Biochemist: This site on dephospho-CoA kinase from an unclassified Chloroflexota bacterium mixes greasy side chains with charged ones. How does a binder cover the first kind without stranding the second away from water?

The target is: MGQGRRMTAYVIGVTGQLGSGKSTVAMLLREFGATAIDADDVTRDVMQPGQPAFSAIHAQFGRDILAEDGTIDRAKLGQKVFGDPQALRRLEQIVWPHVIARVLDVRAGMFDDSVLAVEAIKLLEAPLRRVCDEIWVTVAPRETLVSRVTGRGMAAAEARMRLGTQMSEAEYRRFATTVIDNTGDEKQLRRQVEEAWRRSQDRVKRRVTG

The starting minibinder, of 73 residues, is: LNEKVDKAIKNAEEAYFKKDEKKYKKYFKQFVDAYEEAENLGEEFSEETKERIANALAVQHFFGGFFGVKKEK

A model of the two together, with the target as the first chain:
Amino acid sequence: MGQGRRMTAYVIGVTGQLGSGKSTVAMLLREFGATAIDADDVTRDVMQPGQPAFSAIHAQFGRDILAEDGTIDRAKLGQKVFGDPQALRRLEQIVWPHVIARVLDVRAGMFDDSVLAVEAIKLLEAPLRRVCDEIWVTVAPRETLVSRVTGRGMAAAEARMRLGTQMSEAEYRRFATTVIDNTGDEKQLRRQVEEAWRRSQDRVKRRVTG
Amino acid sequence: LNEKVDKAIKNAEEAYFKKDEKKYKKYFKQFVDAYEEAENLGEEFSEETKERIANALAVQHFFGGFFGVKKEK
């Protein structure tokens, strides 16, 4: 009975450049049987009144960041961190441990033969990466990324700037256990995700039985 | 080009603080245009300017722009 080796749910982190289709891949994983969470949604949740990060954010940034209803006023908090990279870093240092704790809590409530998919934009830059058993990276050509993002209303110059400040595709690939090519049509994407899912399920089975 | 980007970011910050949406959008566009100009010339920003660029983008992403727009996907 190896108590120090107790397995928990298998964690697949899903990430990639802006416009690469991370949320589509996470949705397909949920369709195939994974529990899926969006770390950006968790970030917002842990900042609500009565949630773990709220008191620490309030203590760090003062009462003038609160709205009338006692929630954090996003514009006022934004003013505290805009132009102050160290303040933004302090906010992240408060929030990230609580996001990780929430992910670990969800994982602990799941069966050890099940999969938790965690979608995150800054997965590889954050400590959350170390919770993942696999890292799936969605990729597409730069022109496709720009086209998708501009189709959602962003100016092309802004899209190029944001992509230029992200990790390169090559950098993402170095961390990836699995690369999902979201260049083609929906059928090709689904086939790739399903094949990768099957391989992950085989790894989960070996981990649990062996 | 560092100075041009730095000035555009500073002006955008001041407009954000004053809740002046029109000026914020103007200066954010100037920031984007200056960044693109530097990229086209093959110029590199100082580490200090890179940090300011990252901060400006993170604030807009994390807080949904000027007045709490919906989550970016």

Structural biologist: We can compare candidates, each against the best so far, which I call the working design. Every structure and binding outcome here is a computed prediction, with nothing measured.

Biochemist: Take Y to H at position 16, in the binder's first helix. Is binding up, down or flat?

Structural biologist: Flat, by prediction. Y16 lies against the target's G78, Q79 and F82. Histidine keeps only Q79 of these, but adds hydrogen bonds to it and to the A75 backbone, which may offset the lost packing. Tyrosine stays.

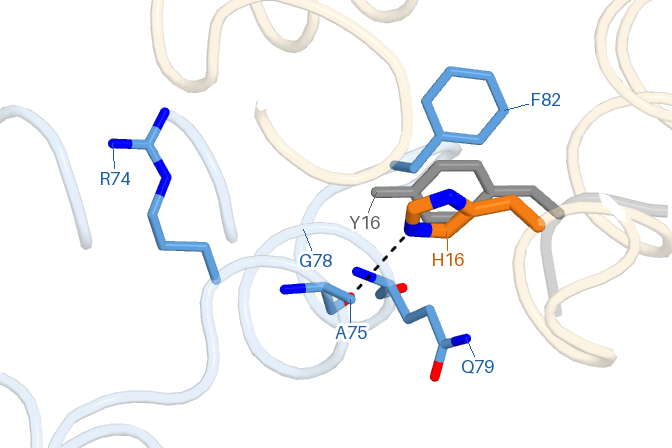
Y to H at position 16 near target A75, Q79 and F82, with the old side chain gray, the new orange and target residues blue. Throughout, dashed lines are the polar contacts of just the one model drawn; the text counts only contacts that most of the models share.

Biochemist: Tell me if F to A at position 66 compromises binding.

Structural biologist: No, predicted binding is intact. This loop phenylalanine only grazes the target's A75, so there is probably little to lose when alanine makes no lasting contact. The working design is unchanged.

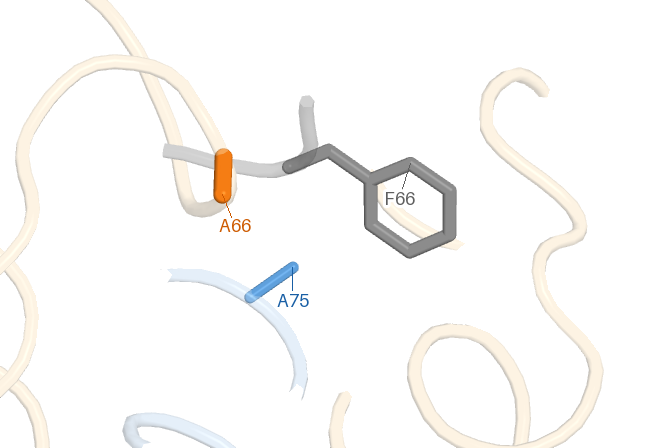
F to A at position 66, beside target A75.

Biochemist: What do F to D at position 17 and V to G at position 32 together do to complex formation?

Structural biologist: It is predicted to be disfavoured, with no reliable pose. F17 normally meets the target's Q79, and V32, in helix 2, meets its A157, E158 and M161. Both mutations remove nonpolar surface, and glycine can loosen a helix, but their effects can't be separated. Neither is kept.

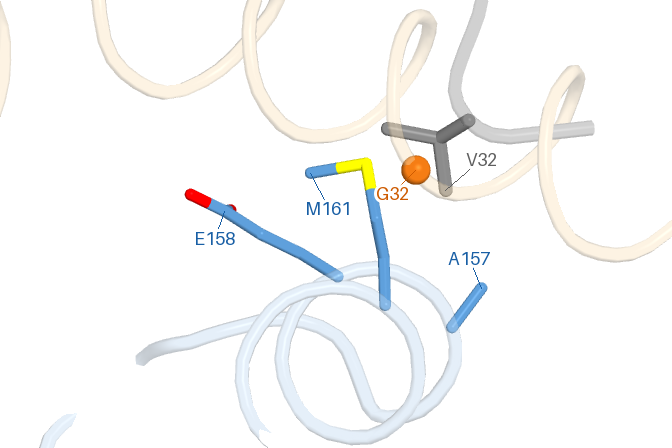
V to G at position 32, with target A157, E158 and M161.

Biochemist: Is binding lost with Y to V at position 16?

Structural biologist: No, a large gain is predicted, and this becomes the working design. Valine rests on the target's A75 instead of G78, Q79 and F82. Binder K19 and E39 gain salt bridges to target D73 and R160, although two backbone hydrogen bonds go. A compact, nonpolar side chain may let the binder settle in a way that neither ring does.

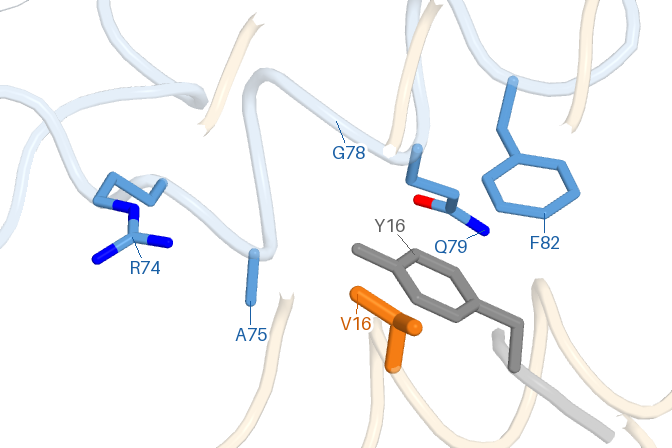
Y to V at position 16, with target A75, G78, Q79 and F82.

Biochemist: Is F to P at position 63 a neutral change?

Structural biologist: No, it's predicted to be highly detrimental, and no dependable pose emerges. F63, in helix 3, nestles against the target's R74, L77, G78 and V81, and its backbone hydrogen-bonds to R74. Proline removes the aromatic ring and probably distorts that backbone.

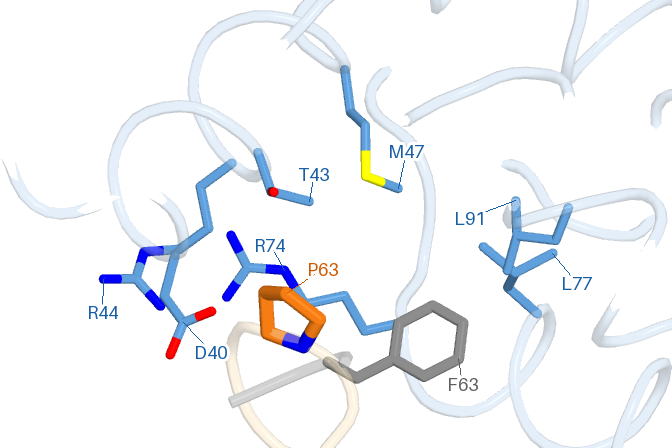
F to P at position 63, with target R74, L77 and L91.

Biochemist: Is F to W at position 17 an improvement over the working design?

Structural biologist: No, it's a long step backward in predicted binding. Tryptophan keeps the contact with target Q79 and adds a backbone hydrogen bond there. Elsewhere, binder E39 loses its salt bridge to target R160, and binder F62 loses target R44 and E92. The larger ring may nudge the whole binder out of place.

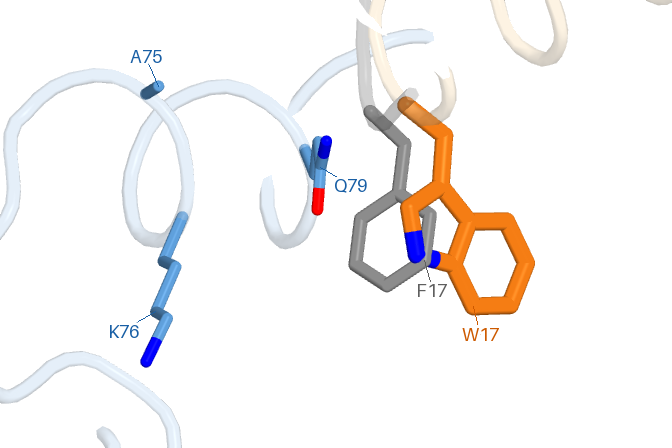
F to W at position 17, with target A75, K76 and Q79.

Biochemist: Up, down or flat after F to M at position 31 plus K to G at position 70?

Structural biologist: Sharply up in the prediction, and both are carried forward. Residue 31, in helix 2, touches the target's M161 before and after. In the loop, K70 has no stable partner, while glycine brushes target R162. Binder A12 and Y24 gain target F82, and binder F28 gains M161. Better nonpolar packing may explain it, but neither mutation can be credited alone.

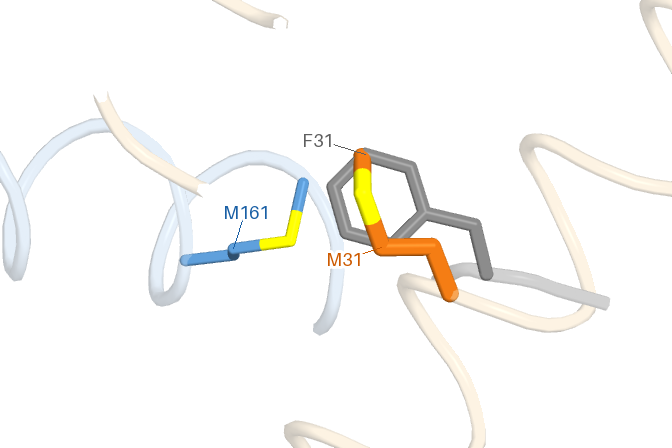
F to M at position 31, beside target M161.

Biochemist: Does F to W at position 62 compromise binding?

Structural biologist: Yes, predicted binding suffers. F62, in helix 3, occupies a largely hydrophobic target pocket of T43, M47, L91, E92 and V95. Tryptophan reaches L88 too, but the backbone hydrogen bond to target R44 goes, as do some helix 1 contacts. The pocket seems to admit extra bulk only at a cost elsewhere.

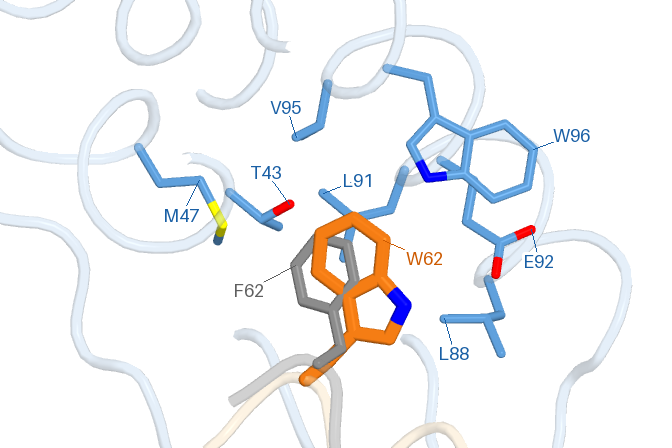
F to W at position 62, among target T43, M47, L88, L91 and V95.

Biochemist: Predict the effect of F to I at position 63 on complex formation.

Structural biologist: It is predicted to be strongly disfavoured. Isoleucine holds on to the target's R74 and L77 but loses G78, and binder K19 ends up near the like-charged target K76. Greasiness alone appears insufficient; a flat ring may fit better over the glycine.

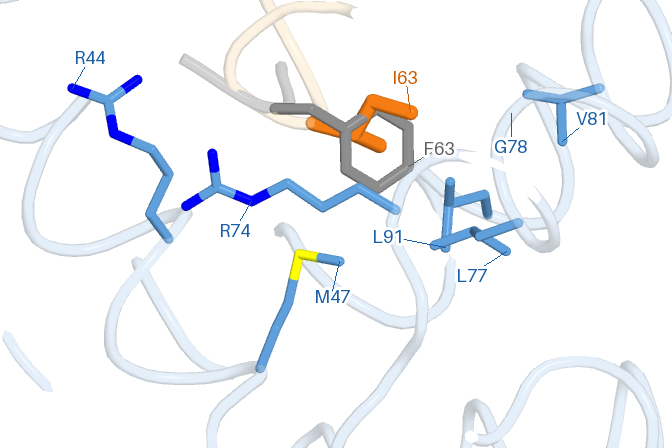
F to I at position 63, with target R74, L77 and G78.

Biochemist: Do we lose binding with F to V at position 62?

Structural biologist: Yes, modelled binding declines steeply. Valine gives up the pocket and merely skims target R74, while binder N55 loses hydrogen bonds to the target backbone at V81 and F82. Valine is presumably too short where tryptophan is too large, so phenylalanine stays.

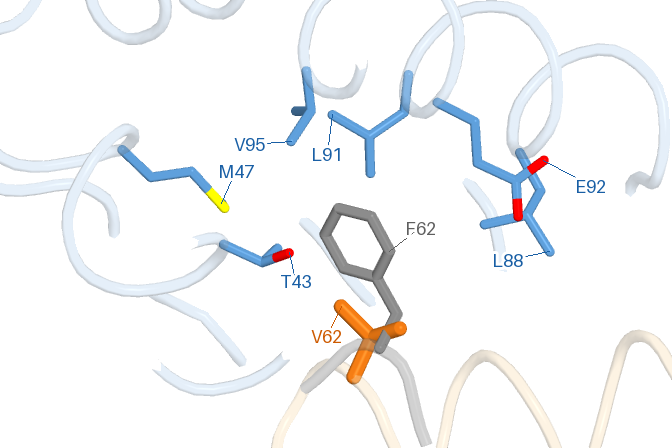
F to V at position 62, among target T43, M47, L91 and V95.

Biochemist: Is V to M at position 5 neutral for binding?

Structural biologist: No, it's predicted to be beneficial, and it joins the working design. V5, in helix 1, has no persistent target contact, and methionine only just reaches target M161. Binder Y35 and A54 gain target R160 and T165, while binder I9 and A12 leave target F82. These exchanges don't clearly explain the gain.

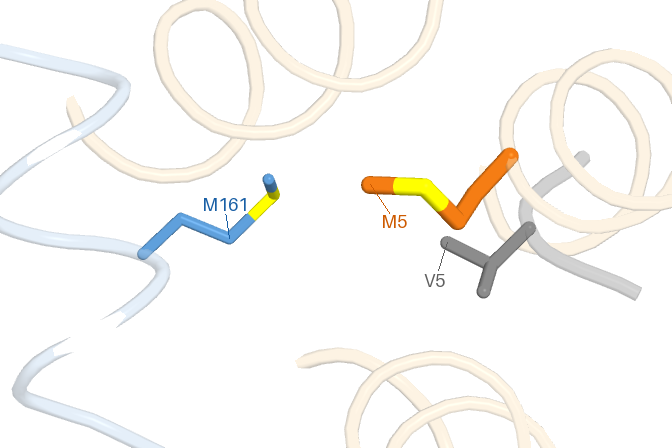
V to M at position 5, near target M161.

Biochemist: Does F to E at position 63 improve on the working design?

Structural biologist: No, the prediction is a major setback. Glutamate retains the target's R74, including the backbone hydrogen bond, but abandons L77 and G78. Even beside an arginine, a negative charge apparently cannot replace the ring's packing.

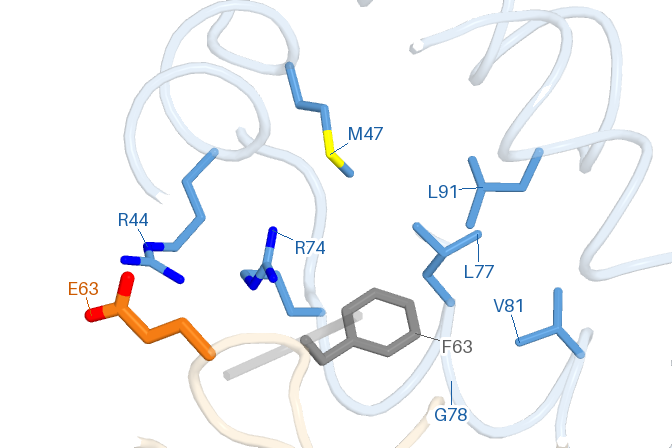
F to E at position 63, with target R74, L77 and G78.

Biochemist: And N to H at position 55: up, down or flat?

Structural biologist: Computed binding is flat. N55, in helix 3, leans on the target's P85. Histidine also meets G83 and L88 and hydrogen-bonds to the backbone of V81 and D84, while binder V59 loses L88. The new bonds may only repay the cost of displacing water. Asparagine stays.

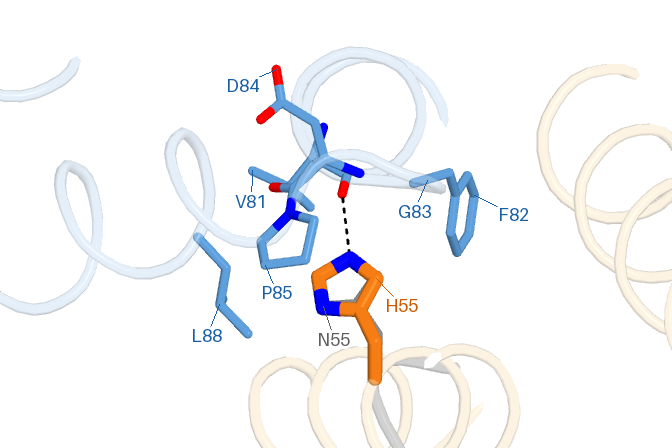
N to H at position 55, with target V81, G83, D84, P85 and L88.

Biochemist: Tell me whether E to K at position 13 weakens binding.

Structural biologist: No, binding is expected to hold. Either side chain reaches from helix 1 to the target's F82, and lysine adds a hydrogen bond to its backbone, though binder V16 and F66 lose touch with it. The sign of the charge seems unimportant here. Glutamate stays.

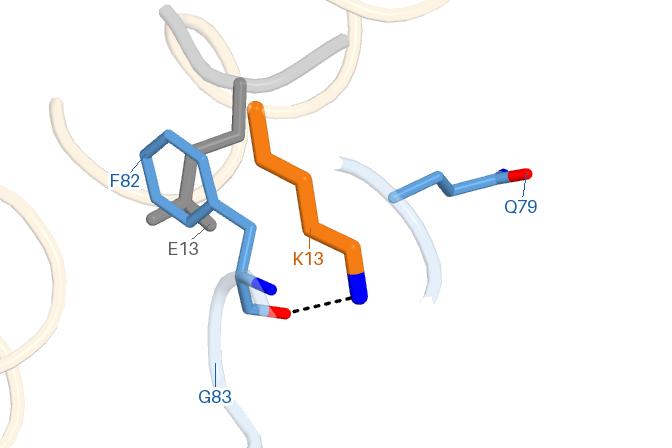
E to K at position 13, with target Q79, F82 and G83.

Biochemist: How should G to E at position 65 affect complex formation?

Structural biologist: It is predicted to be disfavoured. The loop glycine hydrogen-bonds through its backbone to target R74, and glutamate substitutes a salt bridge. Contacts shift elsewhere, with binder F62 losing target L91 and binder V16 losing target A75. Glycine's flexibility may be worth more than the ion pair.

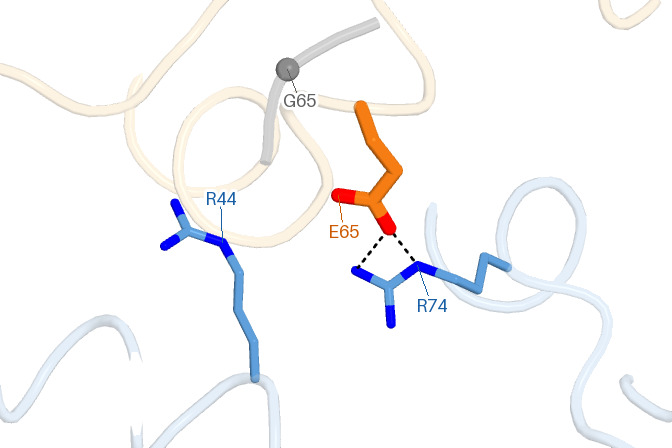
G to E at position 65 near target R44 and R74, with the old binder laid onto the new pose.

Biochemist: Is binding lost with N to Y at position 55 and F to Y at position 63?

Structural biologist: Yes, predicted binding falls a long way, and the pose moves. Y55 keeps target P85 and adds L88 and hydrogen bonds to the nearby backbone. Y63 leaves target R74 and L77 for L88 and L91, with a backbone hydrogen bond to G78. Its hydroxyl may not suit the old niche, but either mutation could be responsible.

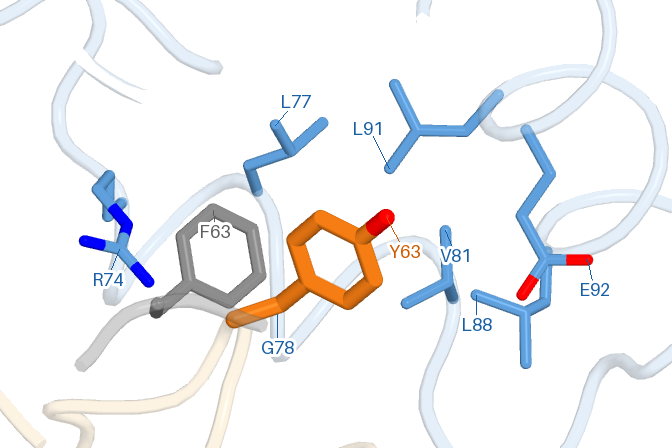
F to Y at position 63, with target R74, L77, G78, L88 and L91.

Biochemist: Which candidate ranks best overall?

Structural biologist: The one with M5, V16, M31 and G70. It is predicted to bind far better than the start, through a confidently modelled interface.

Its sequence is: LNEKMDKAIKNAEEAVFKKDEKKYKKYFKQMVDAYEEAENLGEEFSEETKERIANALAVQHFFGGFFGVGKEK

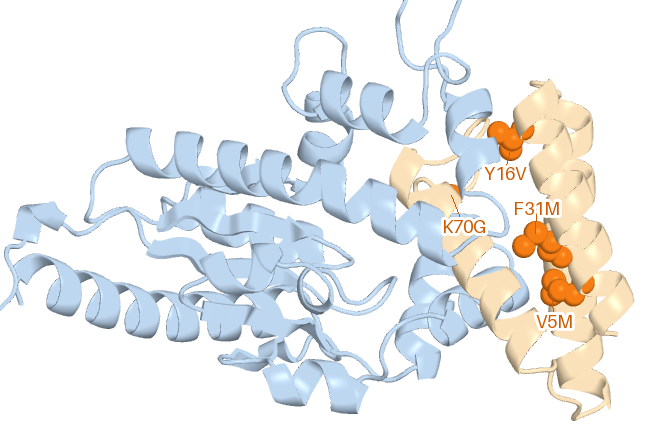
The final complex, with the target pale blue, the binder pale orange and side chains that differ from the start as orange spheres.

Biochemist: So what does this target want from a binder?

Structural biologist: The predictions favour two phenylalanines on helix 3: F62 in the target pocket around M47, L91 and V95, and F63 against its R74, L77 and G78. The backbones of these two and G65 hydrogen-bond to target R44 and R74. Helix 2 covers target A157, E158 and M161 with F28, V32 and Y35. Binder K19 pairs with target D73, and binder E36 and E39 with target R160.

They also favour a compact valine at 16, methionine at 5, and M31 together with G70. Positions 13, 55 and 66 tolerate the single mutations tried. They argue against shrinking or enlarging F62, replacing F63, putting tryptophan at 17 or glutamate at 65, and combining aspartate at 17 with glycine at 32.